# A nanobody against RelE, side chain by side chain

Our target was the addiction module toxin RelE from Weissella confusa.

Target sequence: MEEQLTFPDGLKPVLPNVFLSRVTRFIADNDLKDISEDIYDELEAAVDFLAETNTLPPEYKLHLLVKQPWLGYLEFHLFDDILIIAKYNNRQNTFKFLWIKTHEELHDGNIE

Starting nanobody, numbered sequentially along the chain: DVQLQESGGGLVQAGGSLRLSCAASGSIFDFFLMGWWRQAPGKEREFVARIFLLVHKKLADSVKGRFTISIDSAENTLALQMNRLKPEDTAVYYCFAQNEDSYWGQGTQVTVSS

The predicted pose of the binder on its target:
Amino acid sequence: MEEQLTFPDGLKPVLPNVFLSRVTRFIADNDLKDISEDIYDELEAAVDFLAETNTLPPEYKLHLLVKQPWLGYLEFHLFDDILIIAKYNNRQNTFKFLWIKTHEELHDGNIE
Amino acid sequence: DVQLQESGGGLVQAGGSLRLSCAASGSIFDFFLMGWWRQAPGKEREFVARIFLLVHKKLADSVKGRFTISIDSAENTLALQMNRLKPEDTAVYYCFAQNEDSYWGQGTQVTVSS
């Protein structure tokens, strides 16, 4: 049984400068230059979905992370092995993009 | 409050070029989305070009190959280089920027004479 996370109306996606830097490094570190256009396109699509519908389509598999160091963060799949880590702030109704990682990188627990 | 101010509009003959600039009252690098929309008389505002996450550029099909969008870090401005202008490009051009909130400039008139 799947439950789809949804947020109150007026959800504000936020992509801080640190996230931009992490995307640039992620693409370089994982040798993903050839699909960088697809990565940015899908990121923008996710931002649009969040802003317009206050959720993500089911294929993004948006869910809460339950293991340290990620306890309390959200995760969704940009692609099979490209994950976005985010944080929801209920006081501001904001969805903040924070990290982009592979499954291996997520298991390493680096939160920088 | 962020304020956006466009400049560089004017009258140009078909085939000519113009460069639009958009200055922000704060650091232009704080916006994850920046771009240009335009509005001709009697028409709805339409997308022209944008930069997502400071690196990912997209242009409307009608301007691809003729317009270039860029960030001028030294001037702290968003720029739109418009080449091979056509009368159909005549419009008020608006700068747009987005962080947690969305901001629009007042617009600058571009008129392309035949």
């Amino acid at each position: 049984m799947e439950e789809q996370l949804t947020f109150p109306d007026g959800l504000k996606p936020v992509l801080p400068n640190v996230f931009l830097s992490r995307v640039t490094r992620f693409i370089a570190d994982n040798d993903l230059k050839d699909i960088s256009e697809d990565i940015y396109d899908e990121l923008e699509a996710a931002v649009d979905f969040l802003a317009e519908t206050n959720t993500l389509p089911p294929e993004y598999k948006l869910h809460l992370l339950v293991k340290q160091p990620w306890l309390g963060y959200l995760e969704f799949h940009l692609f099979d092995d490209i994950l976005i880590i985010a944080k929801y702030n209920n006081r501001q109704n904001t969805f903040k993009f924070l990290w982009i990682k592979t499954h291996e990188e997520l298991h390493d627990g680096n939160i920088e | 409050d962020v304020q956006l101010q466009e400049s560089g509009g004017g009258l140009v003959q078909a085939g000519g070029s113009l460069r639009l600039s958009c200055a922000a009252s704060g650091s232009i690098f704080d916006f994850f989305l920046m771009g240009w929309w335009r509005q001709a008389p009697g028409k709805e505002r339409e997308f022209v070009a944008r930069i997502f996450l400071l690196v990912h550029k997209k242009l409307a099909d009608s301007v691809k190959g003729r317009f270039t969008i860029s960030i001028d870090s030294a001037e702290n401005t968003l720029a739109l280089q418009m080449n091979r202008l056509k009368p159909e490009d005549t419009a008020v051009y608006y700068c747009f920027a987005q962080n947690e909130d969305s901001y629009w400039g007042q617009g600058t008139q571009v008129t392309v004479s035949s």

Every structure and binding outcome here was computed rather than measured.

## CDR1, CDR2 and CDR3 at the target surface

Let's begin with F32H in CDR1, which was predicted to be affinity-lowering. The binder's Phe32 had rested against the target's Val14 and Leu15, whereas histidine reached only Leu15. A smaller, more polar ring was probably a poorer partner for those hydrophobic side chains. The starting design remained the running best.

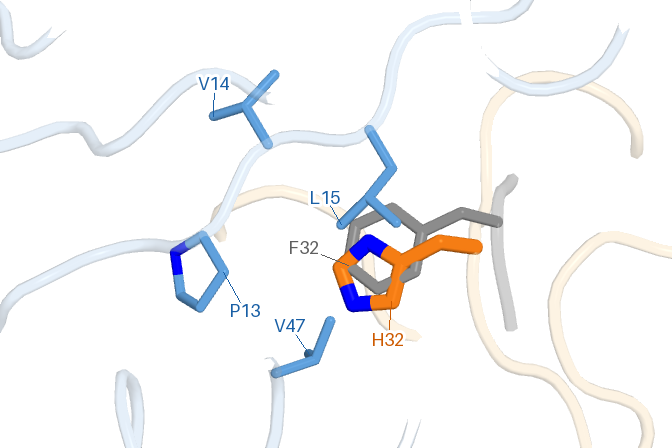
F32H beside target Pro13, Val14, Leu15 and Val47, with the old side chain gray, the new one orange and target residues blue. Dashes in these pictures mark polar contacts in a single prediction; some don't hold up in repeat predictions, and the text doesn't count them.

Next came L54Q+Q98W, whose modelled binding outperformed the running best. In CDR2, glutamine touched target Leu20 just as leucine had. In CDR3, Gln98 had lacked a consistent partner, while tryptophan lay against the target's Pro13, Val47 and Ala51. Covering that nonpolar patch with a broad ring was a plausible source of the gain, though neither replacement was tried alone. Both were carried forward.

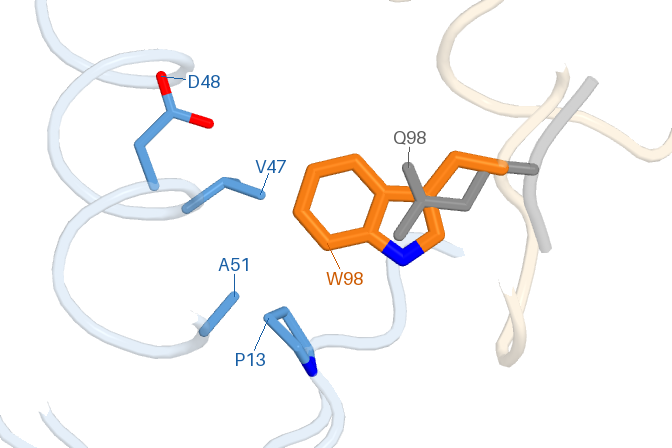
Q98W with target Pro13, Val47, Asp48 and Ala51.

## CDR2 and the acidic helix

H56N in the binder was expected to lower affinity sharply. His56 had leaned on the target's Glu37 and Tyr40 and formed a hydrogen bond to Asp41. Asparagine can form hydrogen bonds too, but this mutant could not be placed reliably on the target, so we had no new contacts to explain the drop.

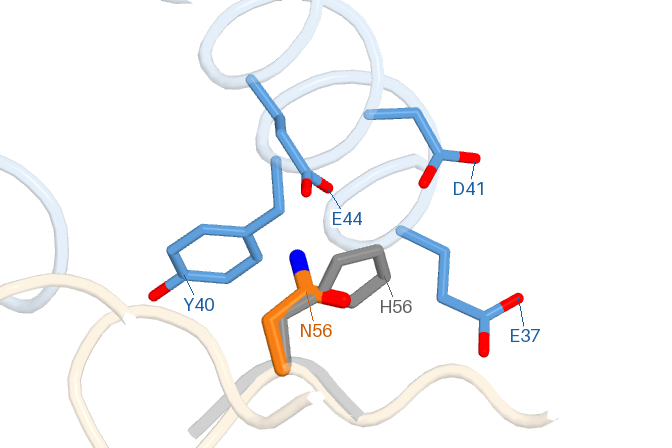
H56N laid onto the earlier design's pose, near target Glu37, Tyr40, Asp41 and Glu44.

The mutant R50K was computed to be affinity-enhancing. Arginine and lysine each lay against the target's Glu44 and formed a salt bridge with it, so the positive charge kept its acidic partner. The contacts did not reveal why lysine did better. Lys50 joined the running best.

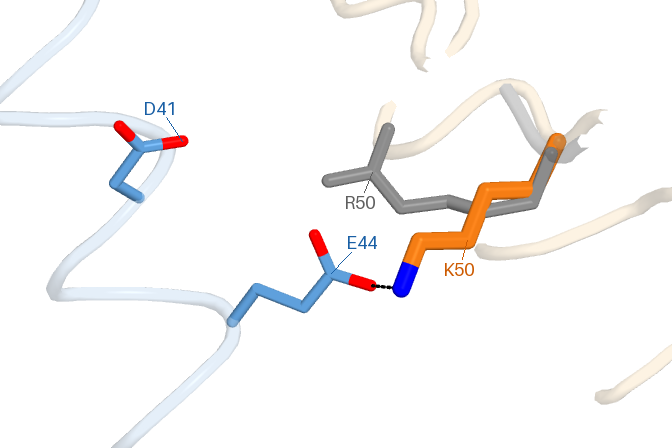
R50K opposite target Asp41 and Glu44.

With F52L+W98Y, predicted binding fell far below the running best. The binder's Phe52 had sat among target Leu15, Leu43, Glu44 and Val47, and its Trp98 had covered target Pro13, Val47 and Ala51. No trustworthy pose emerged. Shrinking both side chains may have removed too much nonpolar surface, but we could not divide the blame.

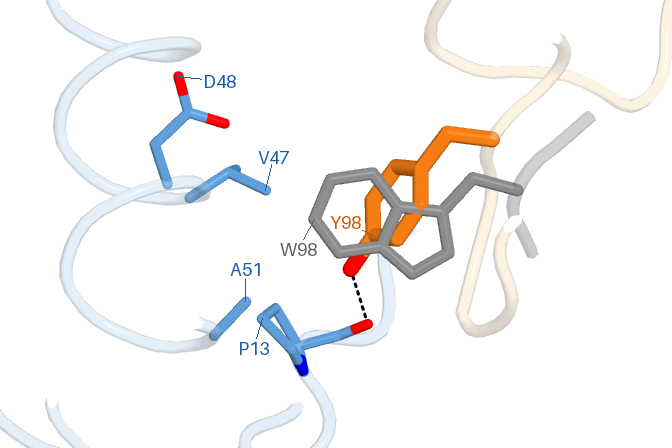
W98Y with target Pro13, Val47, Asp48 and Ala51.

H56L was expected to weaken binding greatly. Leucine still touched the target's Glu37, Tyr40 and Asp41, but could not supply histidine's hydrogen bond to Asp41. Elsewhere, binder Lys58 gained a salt bridge to target Glu44, and binder Gln54 lost a hydrogen bond to target Asn17. Placing a greasy side chain beside carboxylates was probably costly.

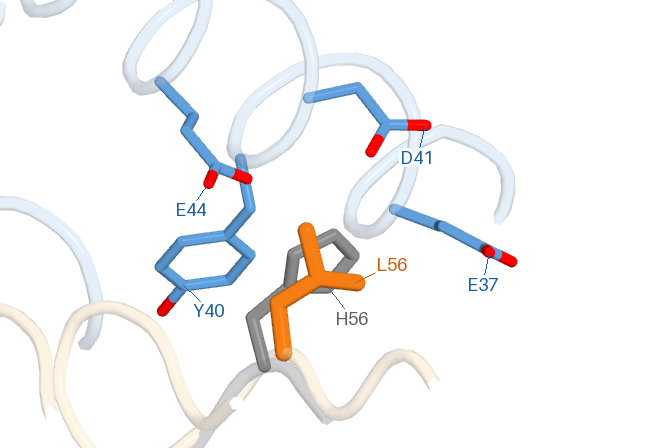
H56L beside target Glu37, Tyr40, Asp41 and Glu44.

Then came L53M+H56N, predicted to be affinity-enhancing. The binder's Leu53 had touched target Leu15 and Tyr40; the longer, flexible methionine kept those and reached Phe19, Leu20, Val23 and Leu43 as well. Binder Asn56 retained histidine's contact with target Tyr40 and its hydrogen bond to Asp41, but let go of Glu37. The binder's Phe29 backbone and Gln54 also lost hydrogen bonds to target Asn17, and its Phe52 left target Val47.

Remember that H56N alone had fared badly, before Lys50 arrived. Fuller hydrophobic packing by methionine may have made the difference, but the firmer lesson was that a replacement can fail in one setting and belong to a better design in another. Both replacements were kept.

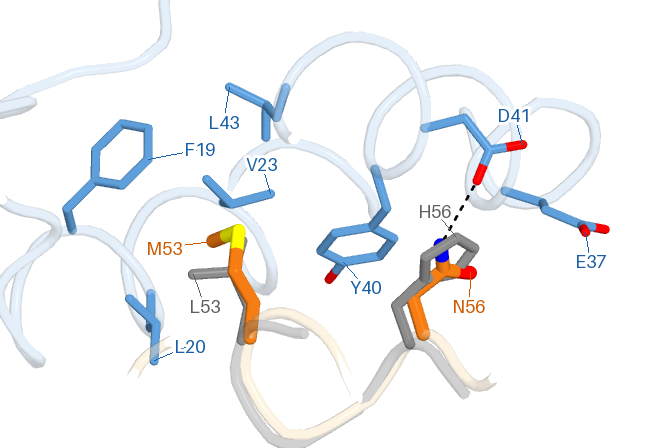
L53M+H56N among target Phe19, Leu20, Val23, Glu37, Tyr40, Asp41 and Leu43.

## The hydrophobic centre and its charged rim

The modelled binding of F32V+L33F underperformed the running best by a wide margin. By then the binder's Phe32 spanned target Leu15 and Val47, and valine reached only Leu15. Binder Phe33 pressed against target Glu44, which leucine had merely grazed. Meanwhile binder Phe52 lost target Leu15, and binder Trp98 lost target Ala51, suggesting that redistributing bulk in CDR1 had unsettled the other loops.

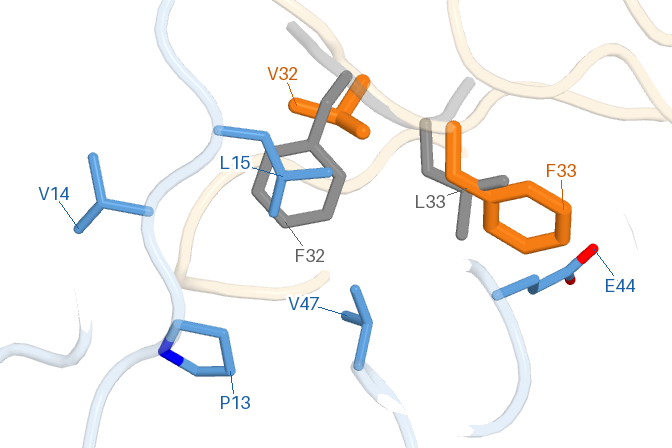
F32V+L33F with target Pro13, Val14, Leu15, Glu44 and Val47.

N56K+E100S was expected to lower affinity. Lysine kept target Tyr40, added Glu37 and replaced the hydrogen bond to Asp41 with a salt bridge, while binder Phe52 regained target Val47. However, the binder's Lys58 lost its salt bridges to Glu37 and Asp41, so the neighbouring lysines may have competed. Serine also only brushed target Lys12, Pro13 and Val14, where binder Glu100 had rested against Lys12 and Val14. Either replacement could have been responsible.

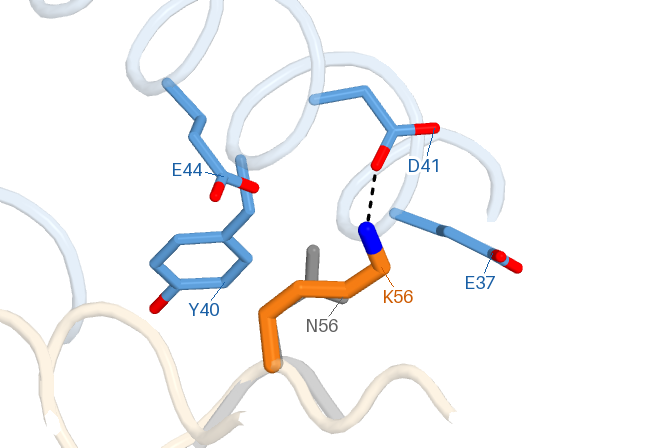
N56K facing target Glu37, Tyr40, Asp41 and Glu44.

The mutant F52L+D101R was computed to be strongly affinity-lowering. Binder Phe52 had nestled among target Leu15, Tyr40, Leu43 and Glu44, and binder Asp101 had formed a salt bridge with target Lys12. The mutant's placement was uncertain, so we could only infer harm from losing the ring, from putting a positive charge near Lys12, or from both.

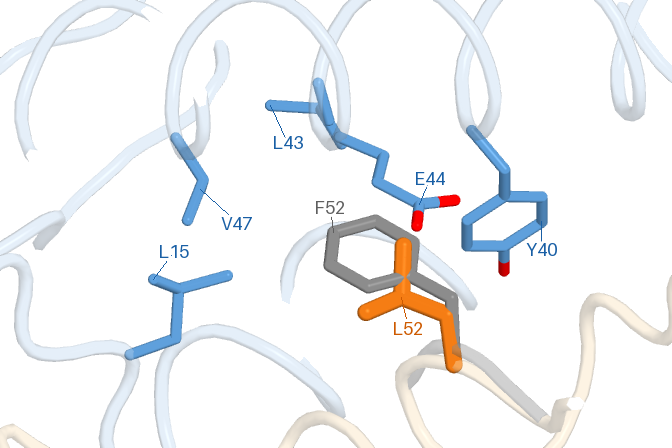
F52L laid onto the earlier design's pose, among target Leu15, Tyr40, Leu43, Glu44 and Val47.

For K50Y+F52Y, predicted binding trailed far behind the running best. The nanobody adopted a different pose: its Tyr50 met target Leu64 and Val66, and its Tyr52 met target Leu5. Perhaps the original site could not tolerate losing the salt bridge to target Glu44 while also taking a hydroxyl into the largely nonpolar surroundings of binder Phe52.

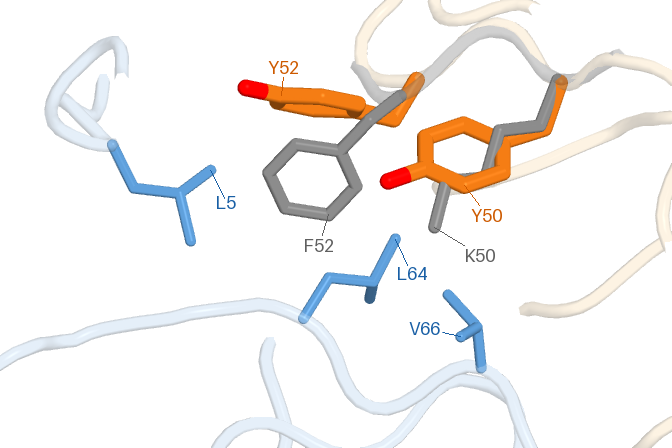
K50Y+F52Y with the old binder laid onto the new pose, near target Leu5, Leu64 and Val66.

F52D+N99D was expected to reduce affinity severely. Binder Asn99 had only skimmed target Pro13 and Val14, whereas binder Phe52 had been central. Aspartate at 52 would have put a negative charge beside the target's leucines and Glu44. That looked unfavourable, but with paired replacements and no dependable pose, it remained an inference.

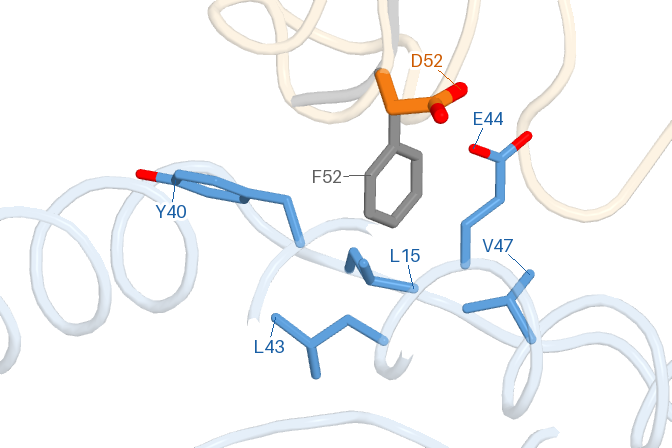
F52D laid onto the earlier design's pose, among target Leu15, Tyr40, Leu43, Glu44 and Val47.

K50R+D101R was predicted to be markedly affinity-lowering. Binder Arg50 kept lysine's salt bridge to target Glu44 and added one to Asp41. Binder Arg101, however, found no lasting partner in place of target Lys12, and binder Gln54 slipped off target Leu20. Arginine had already done worse than lysine at 50, so both replacements may have contributed. Notice that an added salt bridge did not guarantee a better design.

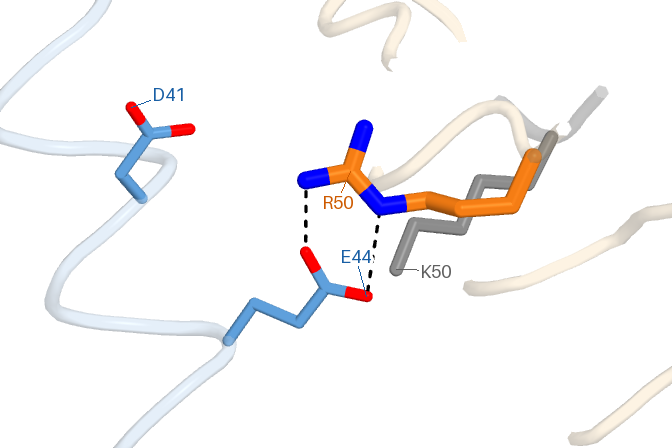
K50R opposite target Asp41 and Glu44.

The computed binding of M53F fell well short of the running best. Methionine had threaded among the target's Leu15, Phe19, Leu20, Val23, Tyr40 and Leu43, while the mutant had no convincing placement. Since both leucine and methionine had been accommodated there, the rigid, wider ring may simply have been a poor fit.

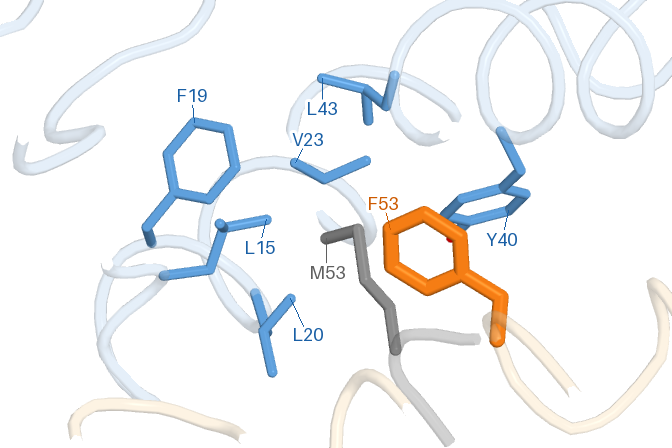
M53F with target Leu15, Phe19, Leu20, Val23, Tyr40 and Leu43.

## From the target's strand across to its helix

F29L+F32Y was expected to lower affinity substantially. At binder position 29, either side chain made only glancing contact with target Asn17. Binder Tyr32 kept target Leu15 and hydrogen-bonded to its backbone, but exchanged Val47 for Val14. Although binder Lys58 gained packing against target Glu37, the binder's Met53, Gln54 and Trp98 lost target Leu15, Leu20 and Ala51, respectively. The new hydrogen bond apparently did not repay those losses.

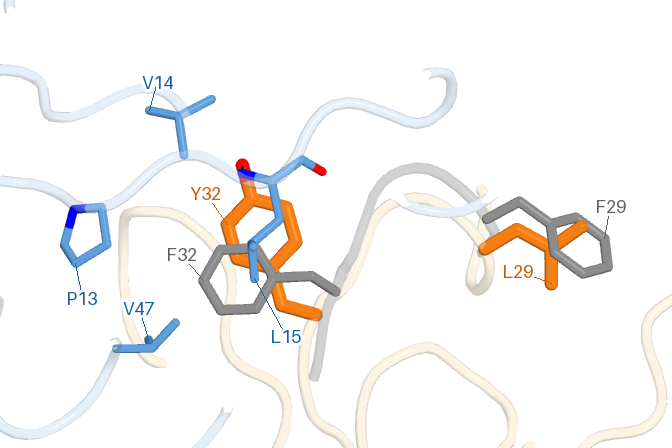
F29L+F32Y with target Pro13, Val14, Leu15 and Val47.

The mutant E100Q was modelled as roughly affinity-preserving. Glutamine lay against the target's Lys12 and Val14 just as glutamate had. Despite the nearby lysine, then, the negative charge at this position seemed to matter little. The running best kept Glu100.

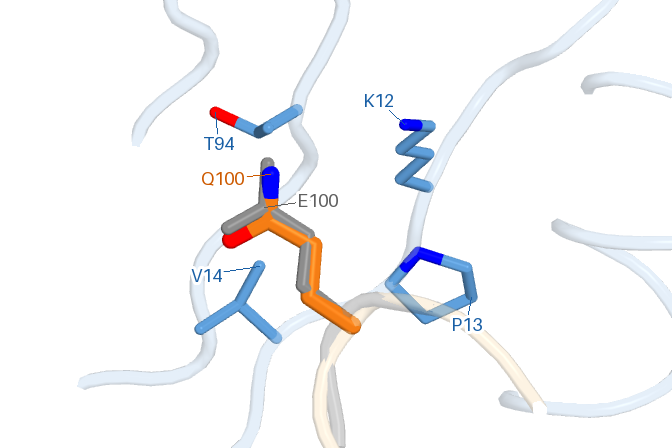
E100Q beside target Lys12, Pro13, Val14 and Thr94.

With K50H, predicted binding greatly underperformed the running best. Lysine's packing and salt bridge with target Glu44 gave way to a hydrogen bond, and binder Lys58 switched a salt bridge from target Glu37 to Glu44. Being shorter and mostly uncharged, histidine was probably a poor substitute opposite that carboxylate.

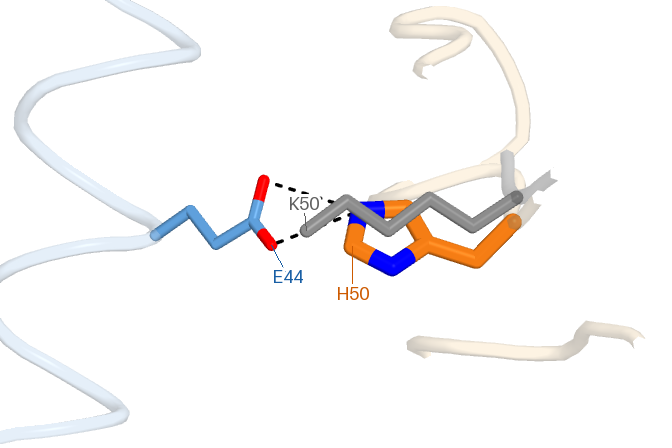
K50H opposite target Glu44.

## What RelE asked of a binder

The overall best design carried R50K+L53M+L54Q+H56N+Q98W. Its predicted binding was far better than that of the start, and its interface was modelled with confidence.

Final sequence: DVQLQESGGGLVQAGGSLRLSCAASGSIFDFFLMGWWRQAPGKEREFVAKIFMQVNKKLADSVKGRFTISIDSAENTLALQMNRLKPEDTAVYYCFAWNEDSYWGQGTQVTVSS

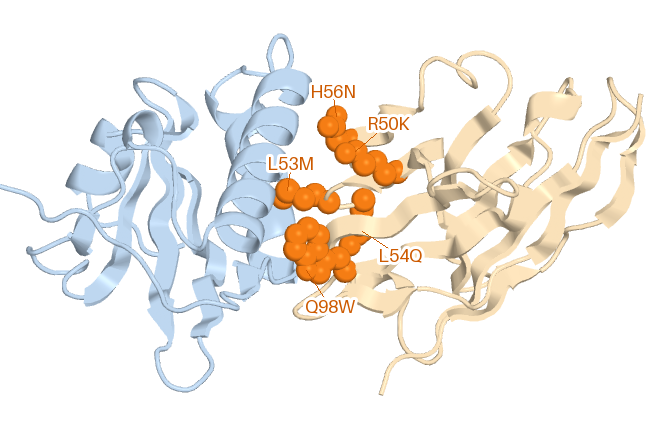
The whole final complex, with the target pale blue, the binder pale orange and side chains that differ from the start as orange spheres.

So what did the predictions favor? At the centre, they favored closely fitting hydrophobic side chains. The binder's Phe32 spanned target Leu15 and Val47, and its Phe52 sat between target Leu15 and the helix bearing Tyr40 and Leu43. Its flexible Met53 reached toward target Phe19 and Val23, and its broad Trp98 covered target Pro13, Val47 and Ala51, although each of those two arrived alongside another replacement.

Around that centre, they favored complementary polar groups: binder Lys50 for target Glu44, binder Lys58 for target Glu37 and Asp41, and binder Asp101 for target Lys12. Binder position 56 suited a hydrogen-bonding partner for Asp41, with asparagine succeeding only in the company of Lys50 and Met53. Position 100 accepted glutamate or glutamine.

Finally, the predictions argued against a ring at binder position 53, leucine at 56 and loss of the positive charge at 50. Every mutant that replaced the binder's Phe32 or Phe52, or reversed the charge of its Asp101, also fared worse. Most of those carried a second replacement, but the prudent reading was to leave these side chains in place.